Researcher: The target is an acetyltransferase from Paenibacillus: MEGISPEFQQRFSTFGPGSLIVLKTDINCPEKVAIGRNVLIQENSWFTVVHPGKEEPPAISIGDGCSCSRNLIITAANSVTLEDNVIVGPDVYIADTNHQYRQIGIPIRDQWITTASHQVRIGAGSELGAHCVVVGNVTIGKGCRVTPNSVVTRDLPDYCIAAGNPARVVNVYDPEAGVWQLPGEG

The starting nanobody, numbered sequentially along its chain, is: QVQLVESGGGLVQPGGSLRLSCAASGFTSSFFAAGWYRQAPGKQRELVARFIAGEDIDYADSVKGRFTISGDNAKNTVYLQMNSLKPEDTAVYYCNAVIPSSERPGALREYWGQGTQVTVSS

Predicted complex (target, then binder):
């Protein structure tokens, strides 16, 4: 597997030791991308930073030990963060953006994208299954498993399993009881 | 082939006005984001104005209140209205846009224009 060149790596805000981004890749603004240590990103990744002249912090941050499979798309207008040890399945789409839709009589393609305070953060140790979509203003907690083909548009708590379109919590860890439980009984 | 074409640059006296235009050709979708950057001789390229959503307009401090960015998505065109021009605004002005990729469904691609000269002098 051939990775991006050392010269291209030097353009990144951070490119930690032991990390590999497999070719081919499309990254428009590596200066706004931070890659931690021991990160693997498999082929056909496509990272778009929407505001290339925007100041710090990095628009895309991928924490130590993350493993991302093929065909990952990340679009960041403000901030997309994968915390440490996140696993991303193939064909996942992550964006902190959406088009406006509320202006009646104007086609959605002509409505501006709302990104003001949006961000996506995926908590440490979580897993996104194949073909997942995470879009909008979303925090996924630590230790979550999002099953394949799920569409996450709302926050998920720590230590949960979520599924569906839109994704719903289908199981959650109860720290007081020390067990995993179905949501919503109380 | 997507191309960004700037127009509207030129020579103007201090205090004057110019309106820059940037039209995307070779593609009919709307801008995801667009903006203007400038580069004076011997200086780094700097942001002038940029938007992604109507409320998320970033202006450089040096142009706030004098420059206005606007867009017409139906025409795939972005504008920069420059008023109260000063000699320090002299630069090559570049259009930047982010537009849906024809190569990868769901992805976006960044483009730069060739630049248009703005010169403010008496």
């Amino acid at each position: 597997m051939e990775g991006i060149s050392p010269e291209f790596q030097q353009r990144f805000s951070t490119f930690g030791p032991g990390s590999l981004i497999v070719l081919k890749t499309d990254i428009n603004c590596p200066e706004k991308v931070a890659i931690g240590r021991n990160v693997l990103i498999q082929e056909n990744s496509w990272f778009t930073v929407v505001h290339p002249g925007k100041e710090e912090p990095p628009a895309i941050s991928i924490g130590d030990g993350c493993s991302c499979s093929r065909n990952l798309i990340i679009t960041a207008a403000n901030s997309v963060t994968l915390e440490d040890n996140v696993i991303v399945g193939p064909d996942v789409y992550i964006a902190d953006t959406n088009h406006q839709y509320r202006q009646i009589g104007i086609p959605i393609r002509d409505q501006w994208i709302t990104t003001a305070s949006h961000q996506v953060r995926i908590g440490a140790g979580s897993e996104l299954g194949a073909h997942c979509v995470v879009v909008g203003n979303v925090t996924i907690g630590k230790g979550c498993r999002v099953t394949p083909n799920s569409v996450v548009t709302r926050d998920l708590p720590d230590y949960c399993i979520a599924a569906g379109n839109p994704a719903r919590v289908v199981n959650v860890y109860d720290p007081e009881a020390g067990v995993w439980q179905l949501p919503g009984e109380g | 082939q997507v191309q960004l074409v700037e127009s509207g640059g030129g020579l103007v006296q201090p205090g004057g006005s110019l309106r820059l235009s940037c039209a995307a050709s070779g593609f009919t979708s709307s801008f995801f984001a667009a903006g203007w950057y400038r580069q004076a001789p011997g200086k780094q390229r700097e942001l002038v104005a940029r938007f992604i959503a109507g409320e998320d307009i970033d202006y450089a401090d040096s142009v706030k209140g004098r420059f206005t960015i606007s867009g017409d998505n139906a025409k795939n065109t972005v504008y920069l209205q420059m008023n109260s021009l000063k000699p320090e605004d002299t630069a090559v002005y570049y259009c930047n846009a982010v537009i849906p990729s024809s190569e990868r469904p769901g992805a976006l691609r960044e483009y730069w224009g060739q630049g248009t000269q703005v010169t403010v002098s008496s």

Modeller: All structures and outcomes here are computed predictions of binding, based on a modelled interface rather than on measurements.

Researcher: What happens in the first trial, with Phe32Trp in CDR1 and Arg50His in CDR2?

Modeller: The pair outperforms the start in silico and becomes the working design. Phe32 lies against the target's Val50, Thr75, Thr97 and Ile113. The larger tryptophan gives up Val50 and Thr75 but reaches Asn98 and His99. Binder His50 keeps arginine's hydrogen bond to the backbone of target Val50 and still rests on His51, whose hydrogen bond now comes from binder Asp58. Either mutation could account for the gain.

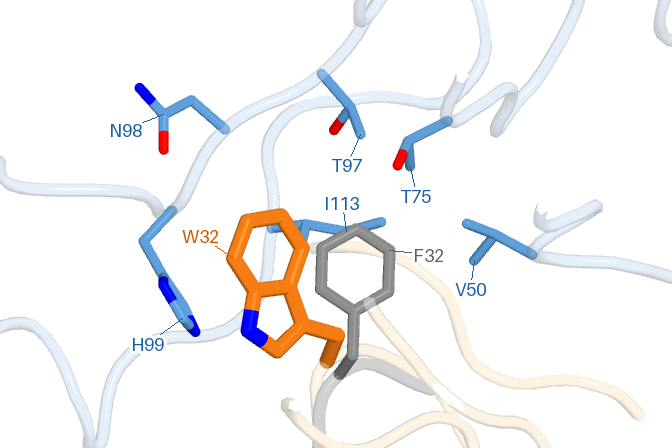
Phe32Trp beside target Thr97, Asn98, His99 and Ile113, with the old side chain gray, the new one orange and target residues blue. These views use one predicted model apiece and draw its polar contacts as dashes; the text goes by what most predictions agree on, which may be fewer bonds.

Researcher: What about Ala53Ser, in CDR2?

Modeller: The modelled interface improves, and the serine is kept. Alanine packs against target Ile113, whereas serine only brushes Gln100, Trp112, Ile113 and Thr115. Binder Ser30 also settles against target Arg109. A hydroxyl may suit this partly polar edge, but the contacts offer no clear explanation.

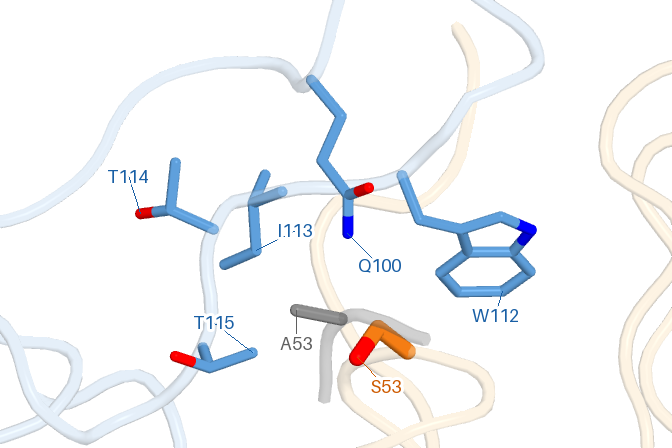
Ala53Ser near target Gln100, Trp112, Ile113 and Thr115.

Researcher: And Trp32Phe, Ala33Gly, His50Arg and Glu110Asp together?

Modeller: This set underperforms the working design in silico and is dropped. The smaller ring at binder position 32 loses target Thr97, while the contacts at 33 and 110 are unchanged. Arg50 gains a salt bridge to target Glu55 and a hydrogen bond to the Pro52 backbone, but framework residues Tyr37 and Leu47 lose target Gly53 and His51, respectively. The new polar contacts apparently don't compensate.

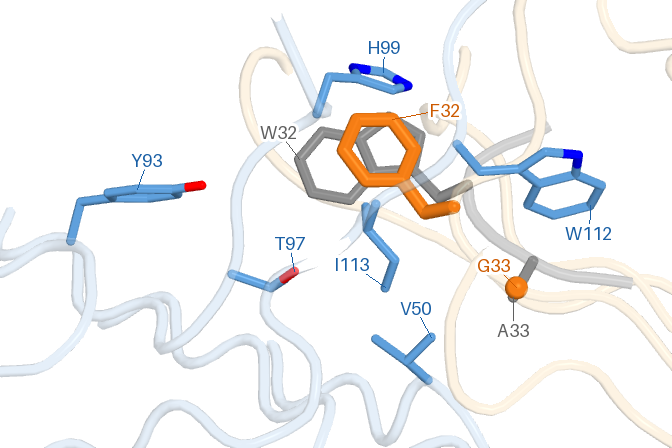
Trp32Phe and Ala33Gly near target Val50, Thr97, His99, Trp112 and Ile113.

Researcher: How does Val98Ala fare, in CDR3?

Modeller: It is predicted to be strongly deleterious, so valine stays. Binder Val98 packs against target Val50, and alanine makes no lasting contact. Since this is the only mutation, that small hydrophobic contact probably matters a great deal.

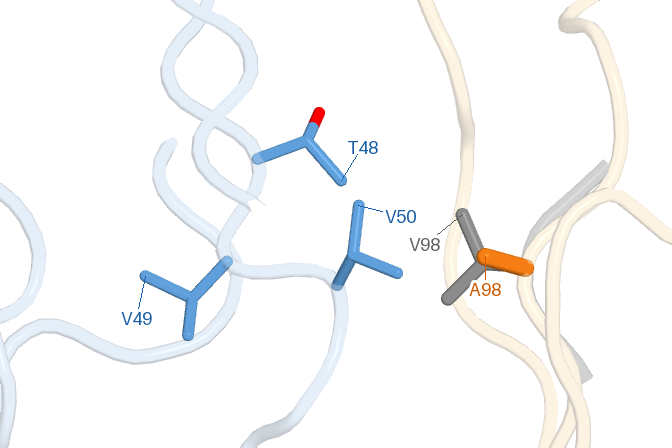
Val98Ala beside target Thr48, Val49 and Val50.

Researcher: What of Trp32Tyr, Ala33Gly, Val98Ile and Glu110Ser?

Modeller: The modelled interface deteriorates sharply, and none is kept. Binder Tyr32 misses target Thr97, as phenylalanine does in the earlier set. Gly33 loses a glancing contact with target Trp112, and Ser110 lacks glutamate's hydrogen bond to target Asn28. Ile98 still covers target Val50, so the other mutations look likelier causes, though none is isolated.

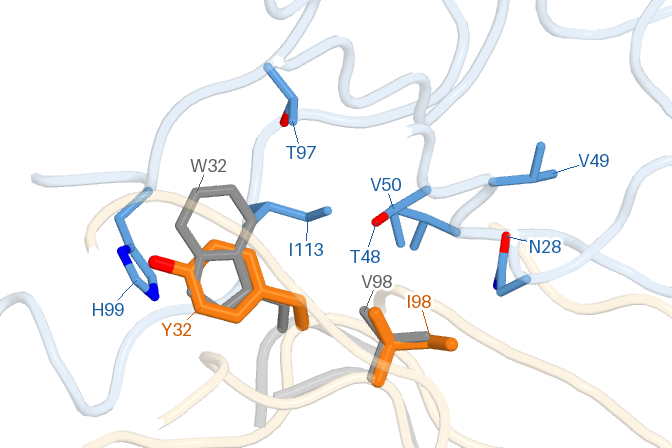
Trp32Tyr and Val98Ile near target Val50, Thr97, His99 and Ile113.

Researcher: What does Ser29Asn do in CDR1?

Modeller: It is predicted to be neutral, and serine remains. Both residues merely graze target Arg109, so the amide seems to find nothing extra.

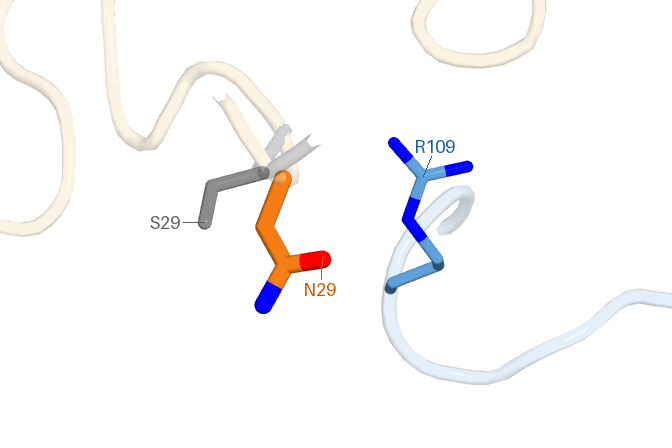
Ser29Asn near target Arg109.

Researcher: How about Ala33Ser, Phe51Leu, Ile52Leu and Val98Ile?

Modeller: The combination is predicted to be beneficial and becomes the working design. Where alanine hardly reaches the target, Ser33 hydrogen bonds to the Val50 backbone. Leu52 retains isoleucine's packing on target Ile113, adds His51, and forms a backbone-to-backbone hydrogen bond with Ile113. Leu51 and Ile98 preserve the contacts with target Trp112 and Val50, respectively.

Elsewhere, the backbone of binder Ser29 bonds to target Arg109, and binder Trp32 regains a contact with target Asn98. Modest changes of shape may let the loops seat more closely, but the credit belongs to the set.

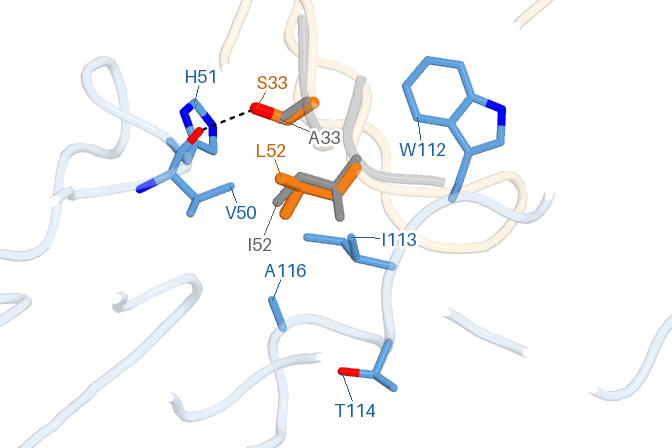
Ile52Leu and Ala33Ser near target Val50, His51, Trp112 and Ile113.

Researcher: What comes of Ser33Trp with Ser101Pro?

Modeller: They underperform badly in silico and are discarded. Binder Trp33 trades serine's hydrogen bond for packing on target Val50 and His51. Its neighbour Trp32 loses target Thr97 and Asn98, and Ser29 loses its bond to target Arg109, suggesting that the bulk displaces CDR1. Pro101 still lies on target Trp46, although its rigidity could also hurt CDR3.

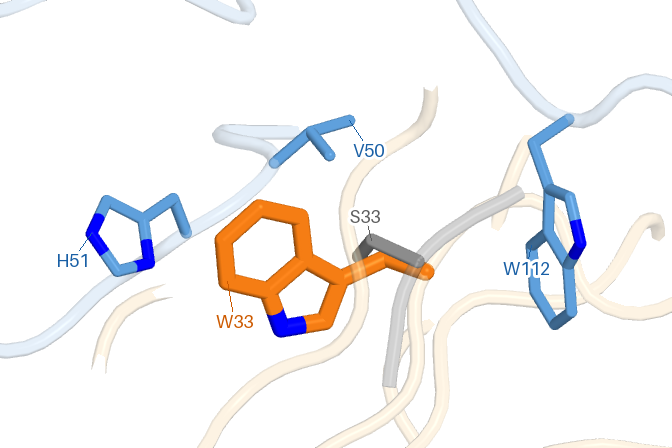
Ser33Trp beside target Val50, His51 and Trp112.

Researcher: And Leu52Pro with Ala107Leu?

Modeller: The modelled interface deteriorates, so the working design stands. Binder Pro52 touches target Trp112, Ile113 and Thr115, but loses His51 and the backbone bond to Ile113. Proline has no backbone NH and restricts the loop's shape, which may explain this. Binder Leu107 adds target Ile73 to its contact with Trp46, without rescuing the pair.

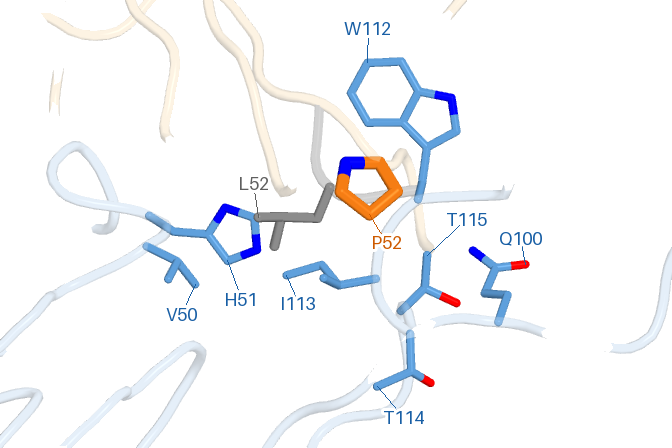
Leu52Pro near target His51, Trp112, Ile113 and Thr115.

Researcher: What is the prediction for Leu52Trp and Ile98Met?

Modeller: Strongly deleterious, and neither is carried forward. Both keep their predecessors' contacts, Trp52 with target His51 and Ile113, and Met98 with target Val50. The losses lie elsewhere: binder Ser29, Trp32 and Tyr37 give up contacts with target Arg109, Asn98 and Gly53, respectively. A bulkier or longer side chain may shift the surrounding fit.

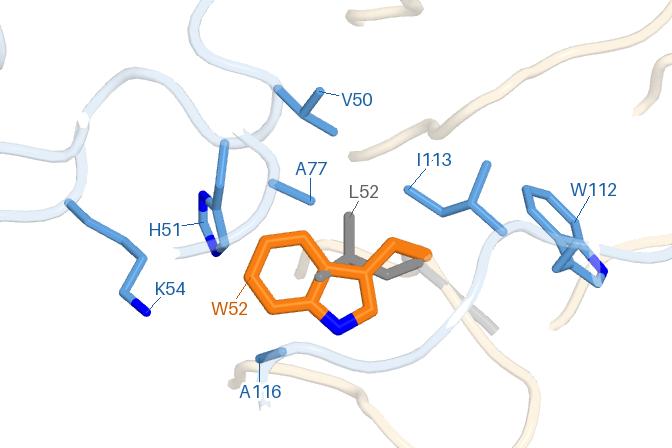
Leu52Trp near target Val50, His51 and Ile113.

Researcher: What about Leu51Asp, Asp58Ser, Ile98Leu and Arg104Ile?

Modeller: This design falls far below the working design in silico and is set aside. It has no reliably predicted placement on the target, so only the old contacts can guide us. Leu51Asp puts a charge where leucine meets target Trp112, and Asp58Ser removes the carboxylate that bonds to target His51. Ile98Leu reshapes the contact with target Val50. Binder Arg104 lies along target Trp46, Asn71 and Ile73 and hydrogen bonds to the Asn44 and Asn71 backbones, bonds an isoleucine side chain cannot make. Any of these could contribute.

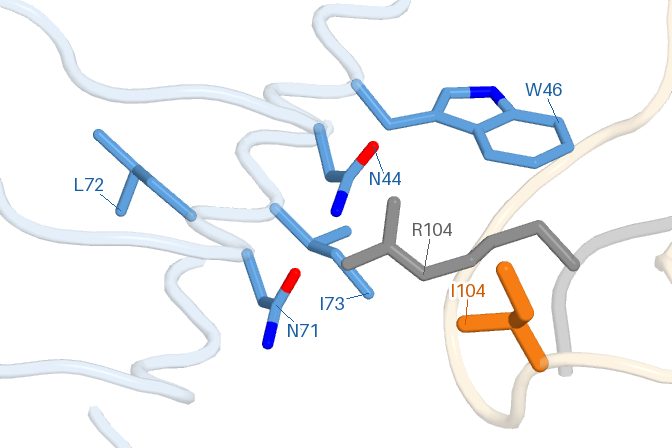
Arg104Ile with target Asn44, Trp46, Asn71 and Ile73.

Researcher: How do Leu51Phe, Leu52Phe, Ser101Ala and Leu108Ile do?

Modeller: They underperform in silico and are not kept. Binder Phe52 adds target Val50 and Ala116 but loses the backbone bond to Ile113. Phe51 stays on target Trp112, Ala101 stays on Trp46, and Ile108 keeps its backbone bonds to Trp46 and Thr48 while adding Thr75. Binder Ser29 and Trp32 again lose target Arg109 and Asn98. Extra packing seems a poor exchange for the existing fit.

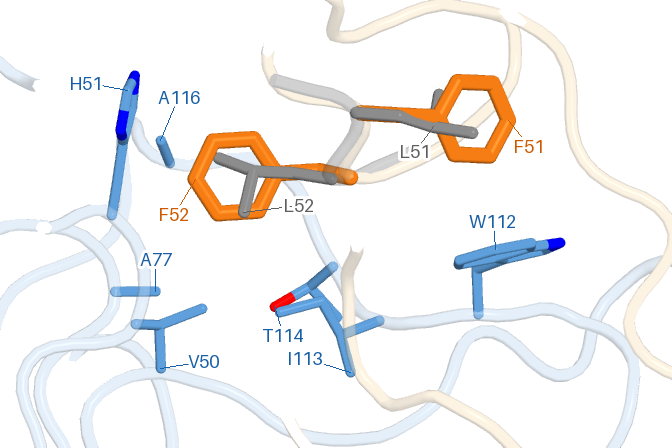
Leu52Phe and Leu51Phe near target Val50, His51, Trp112, Ile113 and Ala116.

Researcher: And Leu51Phe, Leu52Ile, Ser53Phe and Glu110Asp?

Modeller: Here the modelled interface deteriorates severely, leaving the working design unchanged. Binder Ile52 picks up target Thr115 but loses His51 and the backbone bond to Ile113. Phe53 replaces serine's light contacts with packing on target Trp112, which Phe51 also touches, so the rings may crowd CDR2. Binder Asp56 loses its bond to the backbone of target Ala116, and Asp110 makes none to target Asn28.

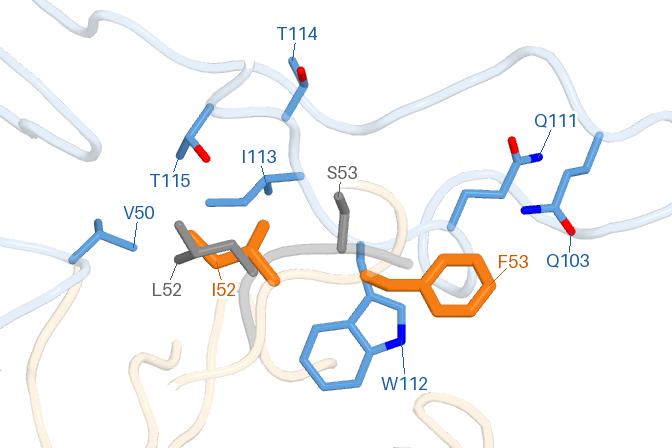
Leu52Ile and Ser53Phe near target Trp112, Ile113 and Thr115.

Researcher: What does Thr28Ile do in CDR1?

Modeller: The modelled interface is about as good as before, and threonine stays. It only skims target Arg109, and isoleucine has no stable contact. Binder Ser30 loses its hydrogen bond to the Arg109 backbone at little apparent cost.

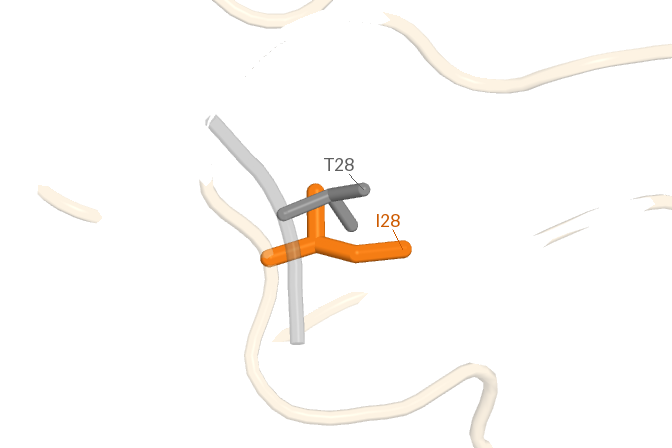
Thr28Ile, with no target residue close enough to be drawn.

Researcher: And Asp56Ser, in CDR2?

Modeller: It performs on a par with the working design in silico and is not adopted. Serine gives up the hydrogen bond to the backbone of target Ala116. In CDR1, Ser29 loses its bond to target Arg109 while Ser30 gains one to target Asp110. These peripheral bonds appear dispensable or interchangeable.

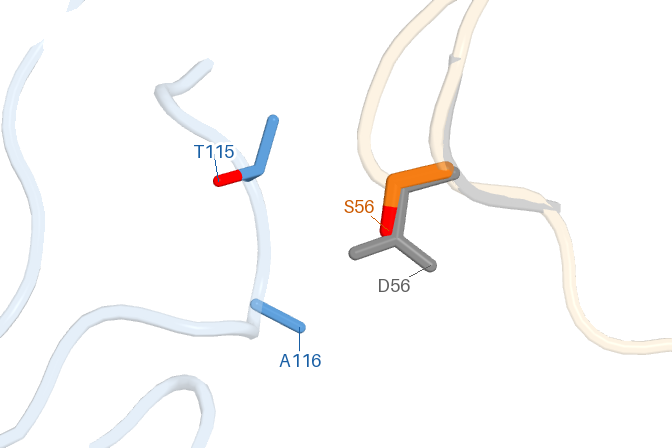
Asp56Ser near target Thr115 and Ala116.

Researcher: What about Glu110Asp alone, in CDR3?

Modeller: It is predicted to be neutral, so glutamate remains. The shorter aspartate still touches target Asn28 but loses the hydrogen bond to it and the packing on Pro52. This suggests that the mutation is not the main problem in the earlier sets containing it.

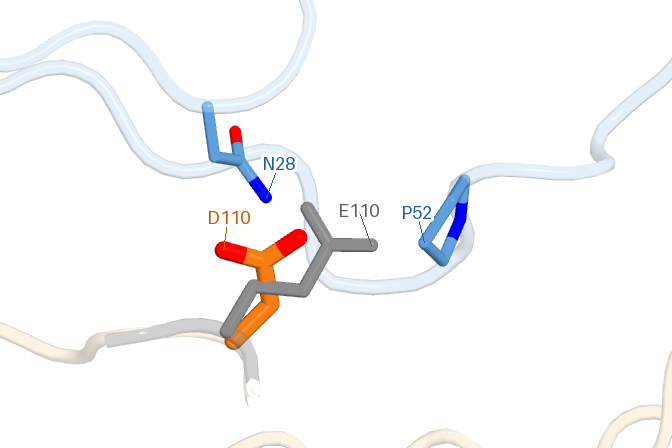
Glu110Asp near target Asn28 and Pro52.

Researcher: Which design is best overall?

Modeller: The one carrying Phe32Trp, Ala33Ser, Arg50His, Phe51Leu, Ile52Leu, Ala53Ser and Val98Ile. It far outperforms the start in silico, with a confidently predicted interface. Its sequence is: QVQLVESGGGLVQPGGSLRLSCAASGFTSSFWSAGWYRQAPGKQRELVAHLLSGEDIDYADSVKGRFTISGDNAKNTVYLQMNSLKPEDTAVYYCNAIIPSSERPGALREYWGQGTQVTVSS

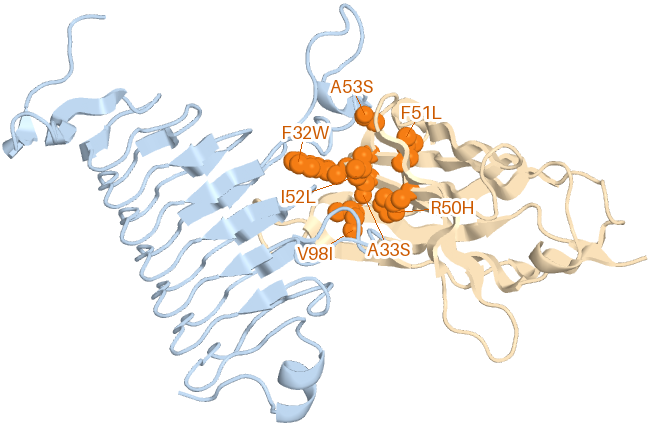
The whole final complex, with the target pale blue, the binder pale orange and side chains that differ from the start as orange spheres.

Researcher: What does this target want from a binder?

Modeller: The predictions favor a close fit around the target's Val50, His51, Trp112 and Ile113. The clearest requirement is a branched hydrophobic side chain at binder position 98, valine or isoleucine, covering target Val50. From combined mutations, they also favor Trp32 reaching the target's Thr97 to His99 stretch, the small Ser33 and His50 bonding to the target's Val50 backbone, and leucines at 51 and 52 against target Trp112 and Ile113. Serine is preferred to alanine at 53.

In CDR3, the best design retains Arg104 along target Trp46, Leu108 with backbone bonds to target Trp46 and Thr48, and Arg109 in a salt bridge with target Asp26, though none is tested alone. Binder positions 28, 29, 56 and 110 tolerate the single mutations tried.

The predictions argue against alanine at binder position 98 and, less certainly, against aromatic bulk at 33, 52 or 53 and proline at 52. They favor added packing only where the surrounding fit and backbone hydrogen bonds survive.